Scientist: The target is a GDSL esterase/lipase from Panicum.

Target sequence: MAFAQYISNVTDGIVDGVRKLQDLGVGTVPVNLLPPLGCAPLNTRADNYARCEKDKITGVHNKHLTQKLRDDDSVLLLDLNAVFKGIVTPKTQKLFYHRHTPCCESIDENGFCGQVDGEGNLQYTLCDRPYTYFYWDSTNPTQAGWKAVMEQLEGPIREYLGI

Starting nanobody, numbered sequentially along the chain: DVQLVESGGGLVQPGGSLRLSCAASGRTISRHAMGWFRQAPGKEREFVVAITPGGRTQDAVSLEGRFTISRDNAKNTVYLQINSLRPEDTAVYYCASSVIVGGDYLDEEDRYLYWGQGTLVTVSS

Modelled complex:
Amino acid sequence: MAFAQYISNVTDGIVDGVRKLQDLGVGTVPVNLLPPLGCAPLNTRADNYARCEKDKITGVHNKHLTQKLRDDDSVLLLDLNAVFKGIVTPKTQKLFYHRHTPCCESIDENGFCGQVDGEGNLQYTLCDRPYTYFYWDSTNPTQAGWKAVMEQLEGPIREYLGI
Amino acid sequence: DVQLVESGGGLVQPGGSLRLSCAASGRTISRHAMGWFRQAPGKEREFVVAITPGGRTQDAVSLEGRFTISRDNAKNTVYLQINSLRPEDTAVYYCASSVIVGGDYLDEEDRYLYWGQGTLVTVSS
């Protein structure tokens, strides 16, 4: 199966990038683990944004990447997967009213946020209150979404850095 | 090479206490979450307790606070204090080290990449 080889090639490319940054003198290189792609609106739109889809690709990717970088204390592996899951499928506190649906939604499932047709008509809709949405579009968090993610990572990052 | 070596296991009586040690080499434990897991005969390995670099702990609720994790960064060693030992605590105890930062799910095995060989604790009268 080419799936595992594709992931291996992608994660090798990331490791190569890390090594280049280290060669340039970067003392600590943060590396993001993939967020849960099964929760992204791109993948949940077909089911009317009901729930996160099962996502084998992300798990295999993050396992490969972790294995390849595990022995390098100058690499800071950031668990965006767990942080996104905690916000999108919370066990206790809900940080966002709209956790699965995007604020900016293309009319066509193959379209994109910001798309305009040849006559100048908008091919997307915008929500009224972006700060209540975790996702901005089919793949990206809103500004409030990113803020929430970074607020959860700040403490652990400070602990790692000793600041 | 990262190595985690558990010690301090043995035979103890019910109601007793035991302190396990996990000495690390090849990585600095002060920068990583460290955890203890256990596996009783015929059972799946289960989470016991973990500690973050900042000292925040998470323990298995079913163990009723009888298990306390601590660490000594100068010795690069993590400890498990087990109090009020019961026969059902009989298990092989494993130390584990995370290589991932962030998230609050310290009780999941897949967060831990490095594992010790384990130390046996037997509780019998």

Colleague: All structures and binding outcomes here come from computation, not measurement.

Scientist: What does p.Gly54Arg do in the binder's CDR2?

Colleague: It makes a poorer predicted binder. Gly54 only grazes the target's Glu159, and with arginine the complex cannot be modelled reliably. An opposite charge looks attractive beside glutamate, but there may be too little room.

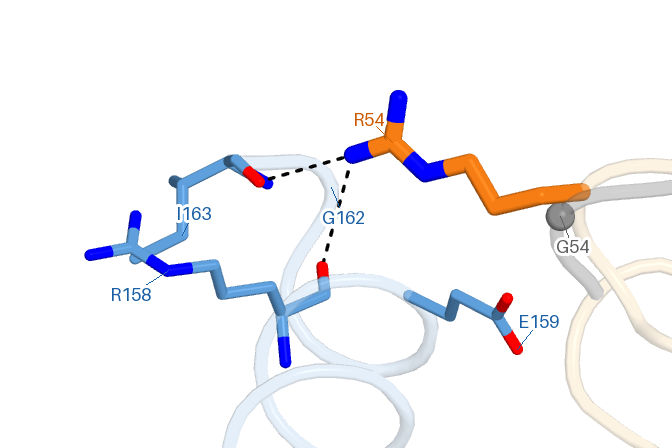
The p.Gly54Arg substitution near target Arg158 and Glu159, with the old side chain gray, the new one orange and target residues blue. In every panel, a dashed line is a polar contact in that particular model; the text counts only contacts that most of the models share.

Scientist: And p.Arg31Pro, in CDR1?

Colleague: This mutant is a poorer predicted binder than the starting design. Arg31 rests against the target's Tyr160, while the proline version finds no dependable placement. Losing a long, charged side chain could be responsible, as could constraining the loop.

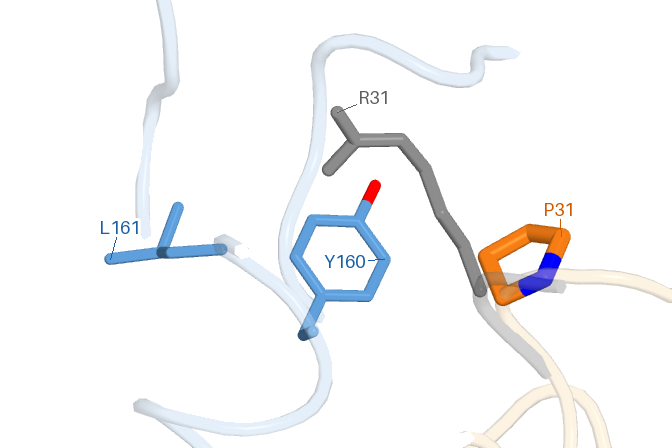
The p.Arg31Pro substitution with target Tyr160 and Leu161.

Scientist: What about p.Gly54Thr?

Colleague: That is a poorer predicted binder too. The light touch on target Glu159 gives way to an uncertain binding mode. Since threonine and arginine both fare badly, I infer that this spot favors glycine's small size or backbone freedom.

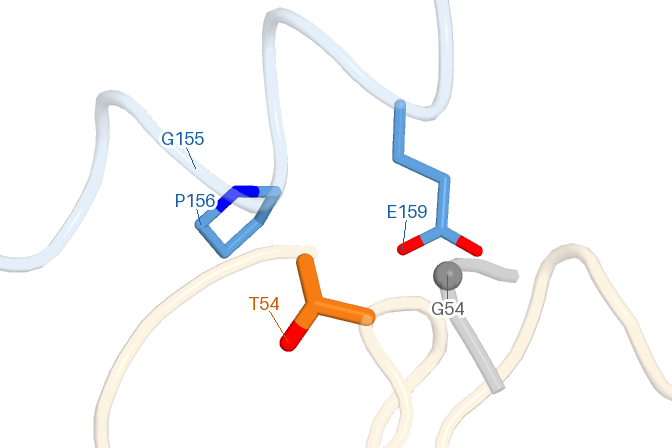
The p.Gly54Thr substitution with target Gly155, Pro156 and Glu159.

Scientist: Next door in CDR2, how does p.Pro53Leu fare?

Colleague: The result is a poorer predicted binder. Pro53 lies against the target's Glu159, but the leucine mutant has no trustworthy docked structure. Proline's ring may hold the loop in a shape that suits this helix.

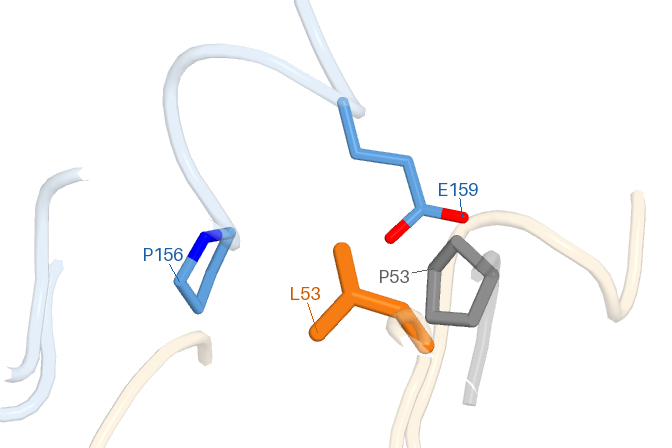
The p.Pro53Leu substitution with target Pro156 and Glu159.

Scientist: Back in CDR1, what comes of p.Arg31Met?

Colleague: It is a poorer predicted binder. Methionine could in principle lean on target Tyr160 as arginine does, yet its complex is too uncertain to interpret. Both methionine and proline remove the positive charge, which may matter on this acidic surface.

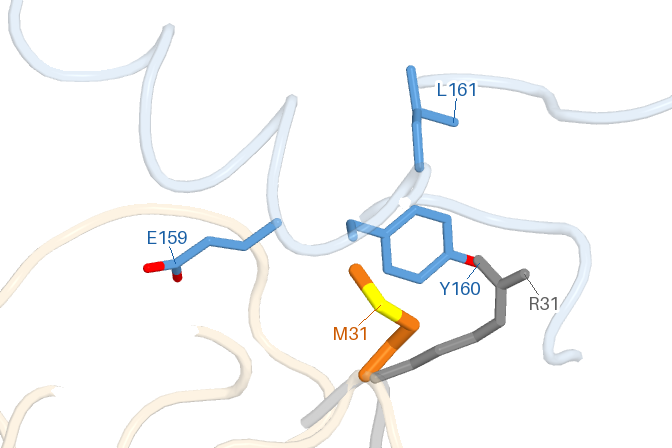
The p.Arg31Met variant laid onto the earlier design's pose, with target Glu159, Tyr160 and Leu161.

Scientist: And the neighboring substitution, p.His32Tyr?

Colleague: Tyrosine gives a poorer predicted binder. His32 hydrogen-bonds to the target's Asp73, and the mutant settles into no convincing arrangement. The longer side chain may fit badly, though that is only a guess.

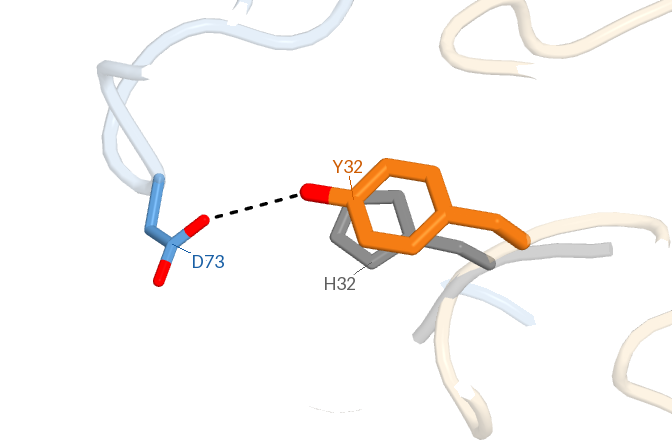
The p.His32Tyr substitution with target Asp73.

Scientist: Moving to CDR3, what does p.Gly102Asn do?

Colleague: Against the starting design, still the best design so far, it is a poorer predicted binder. Gly102 skims the target's Asp79, Leu153 and Pro156. With asparagine the placement becomes unreliable, perhaps because the loop passes too close to accommodate a side chain.

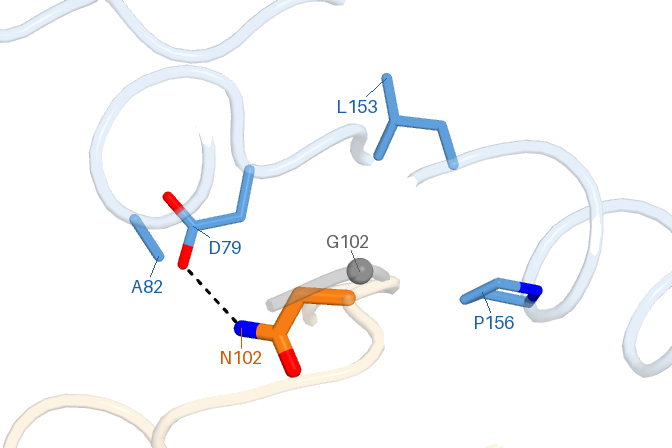
The p.Gly102Asn substitution with target Asp79, Ala82, Leu153 and Pro156.

Scientist: Further along CDR3, how about p.Tyr105Asn?

Colleague: This one is a better predicted binder and becomes the best design so far. Tyr105 leans on the target's Lys91, whereas Asn105 sits against Ala82. The smaller residue may let the loop settle beside that helix. The binder's His32 loses its hydrogen bond to target Asp73, so that bond appears dispensable.

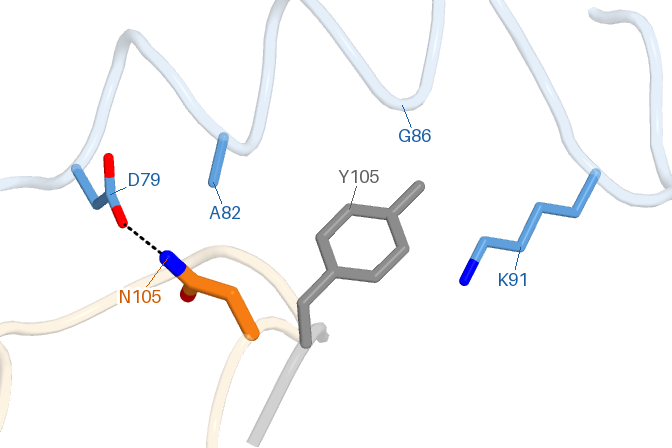
The p.Tyr105Asn substitution with target Asp79, Ala82, Gly86 and Lys91.

Scientist: With Asn105 in place, what does p.Leu113Gln do near the end of CDR3?

Colleague: It yields a far better predicted binder and is carried forward. Leu113 contacts the target's Arg70. Gln113 keeps that contact, reaches Thr66 and adds a backbone hydrogen bond with Arg70. A polar amide plausibly suits this polar patch better than leucine.

Other contacts shift too. The binder's Arg27 gains packing and a salt bridge with target Asp71, and its Thr52 gains a hydrogen bond to target Glu159. Meanwhile, binder Gly54 loses its backbone hydrogen bond to Glu159, and binder Arg111 its salt bridge to target Asp79. The gain may therefore reflect a wider readjustment.

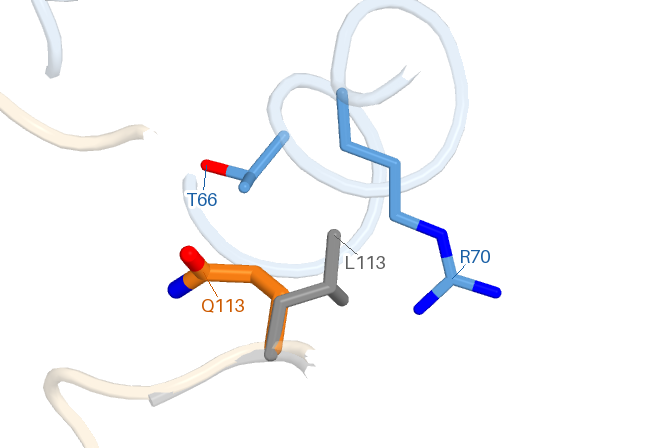
The p.Leu113Gln substitution with target Thr66 and Arg70, the old binder laid onto the new pose.

Scientist: On that background, what about p.Gly103Leu in CDR3?

Colleague: The mutant is a poorer predicted binder, so glycine stays. Gly103 brushes the target's Ala82 and Val83. Those might seem good hydrophobic partners, but leucine makes no consistent contact with the target. It may cost the loop flexibility while adding nothing.

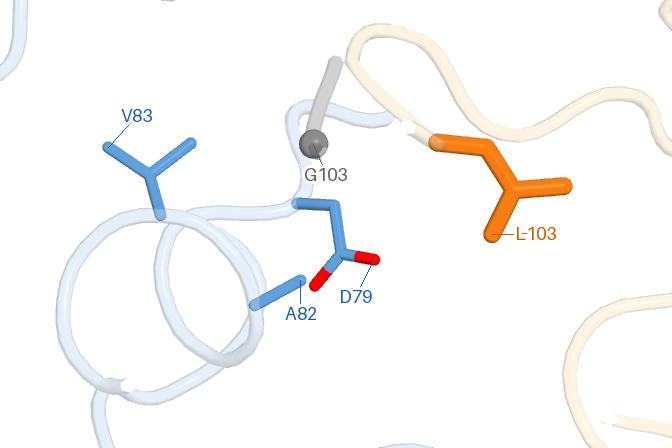
The p.Gly103Leu substitution with target Asp79, Ala82 and Val83.

Scientist: And p.Ile100Leu, in the same loop?

Colleague: It is a better predicted binder and takes over as the best design so far. Ile100 nestles against the target's Leu33, Thr66 and Asp79, and leucine retains these while reaching Leu77. Branching further from the backbone seems to fit this partly hydrophobic site better. The binder's Asp104 also gains a backbone hydrogen bond, and its Asp107 a salt bridge, both with target Lys91.

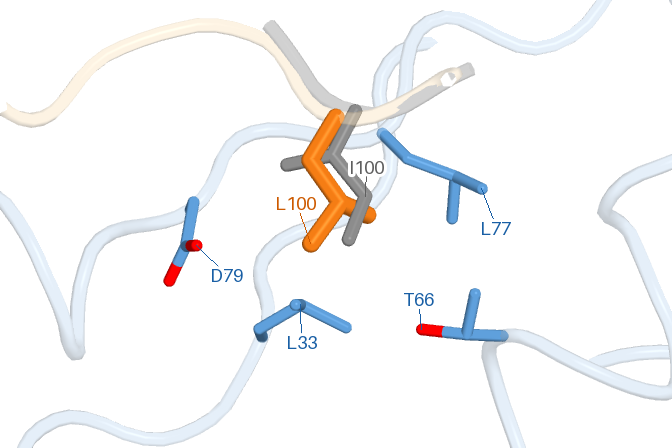
The p.Ile100Leu substitution with target Leu33, Thr66, Leu77 and Asp79.

Scientist: With Leu100 kept, what happens with p.Asp104Asn in CDR3?

Colleague: It is a comparable predicted binder, and Asp104 stays. Both residues make the backbone hydrogen bond with the target's Lys91, which suggests the negative charge here contributes little.

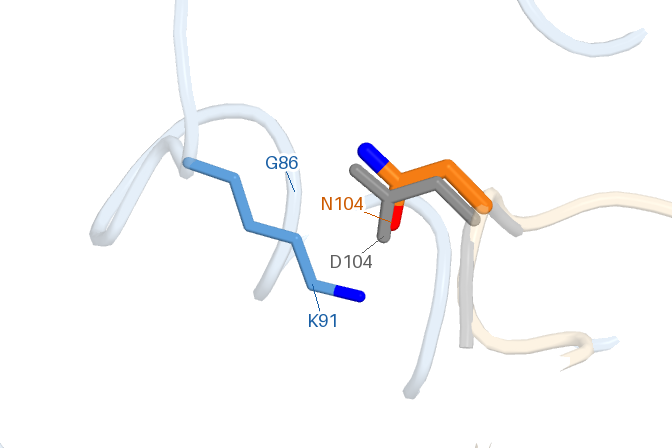
The p.Asp104Asn substitution with target Gly86 and Lys91.

Scientist: How does p.Arg31Lys do in CDR1?

Colleague: Predicted binding is essentially unchanged, so arginine remains. By now Arg31 hydrogen-bonds to the backbone of the target's Asp73 and Tyr160, besides resting on Tyr160. Lysine preserves only the packing. A long, positive side chain may be enough, although proline and methionine were assessed in an earlier design, which weakens the comparison.

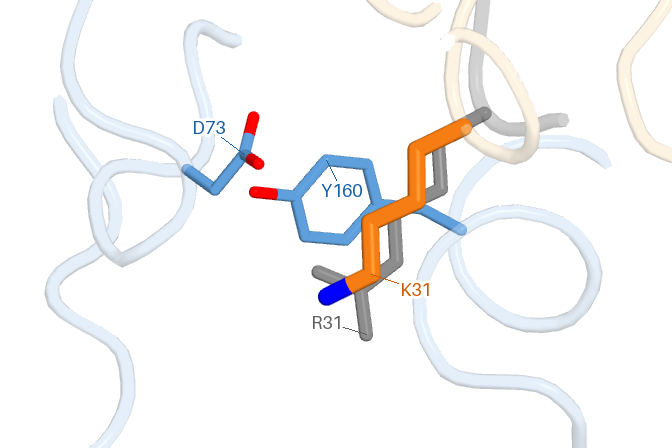
The p.Arg31Lys substitution with target Asp73 and Tyr160.

Scientist: What about p.Tyr114Phe, at the end of CDR3?

Colleague: That is an equally good predicted binder, more or less, and is not adopted. Tyr114 lies against the target's Arg70 and hydrogen-bonds to Asp71. Phenylalanine keeps the ring contact but loses the bond, so the hydroxyl seems optional.

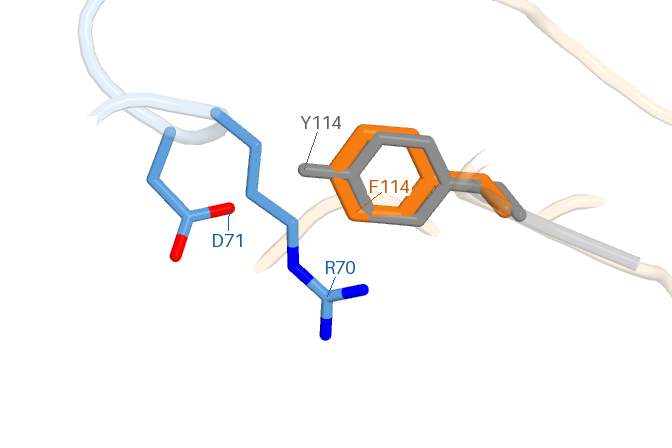
The p.Tyr114Phe substitution with target Arg70 and Asp71.

Scientist: And p.Arg27Tyr, in CDR1?

Colleague: It comes out as a similar predicted binder, leaving the best design so far in place. Arg27 hydrogen-bonds to the backbone of target Arg70, touches Asp71 and forms a salt bridge with Asp73. Tyrosine holds no lasting contact. Elsewhere, the binder's Pro53 gains packing on Glu159, while its Arg31 loses the bond to Tyr160's backbone and its Gln113 no longer packs against Arg70. The contacts don't explain why these losses cost so little.

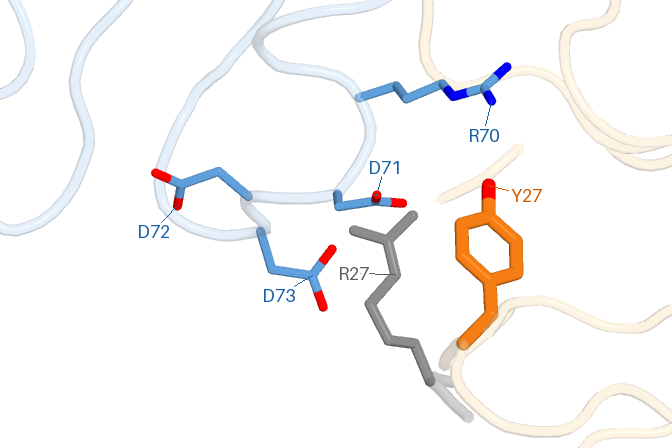
The p.Arg27Tyr substitution with target Arg70, Asp71, Asp72 and Asp73.

Scientist: Which design is best overall?

Colleague: The one combining p.Tyr105Asn, p.Leu113Gln and p.Ile100Leu. It is a far better predicted binder than the start, with a confidently modelled interface.

Its sequence is: DVQLVESGGGLVQPGGSLRLSCAASGRTISRHAMGWFRQAPGKEREFVVAITPGGRTQDAVSLEGRFTISRDNAKNTVYLQINSLRPEDTAVYYCASSVLVGGDNLDEEDRYQYWGQGTLVTVSS

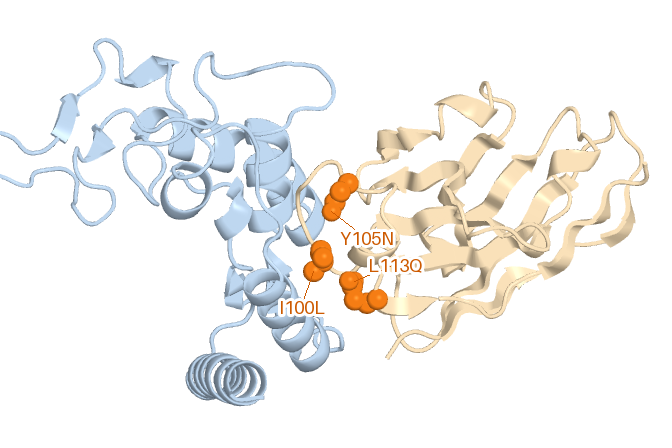
The final complex, with the target pale blue, the binder pale orange and side chains that differ from the start as orange spheres.

Scientist: So what does this target want from a binder?

Colleague: The predictions favor a hydrophobic CDR3 anchor with polar residues around it. The binder's Leu100 fits against target Leu33 and Leu77. Its Val101, never varied, pairs backbone to backbone with target Leu77 and Asp79 while contacting Leu76, Leu78, Pro156, Ile157 and Tyr160.

Around that anchor, they favor glutamine at binder position 113 and an aromatic ring at 114, both against target Arg70. They also favor asparagine over tyrosine at 105, and arginine or lysine at 31, facing target Tyr160. Binder Asp107 pairs with target Lys91, though its contribution is untested, while positions 27 and 104 tolerate losing their charge.

The predictions argue against putting side chains on the binder's Gly54, Gly102 or Gly103, swapping Pro53 or His32 for bulkier residues, or removing the positive charge at position 31.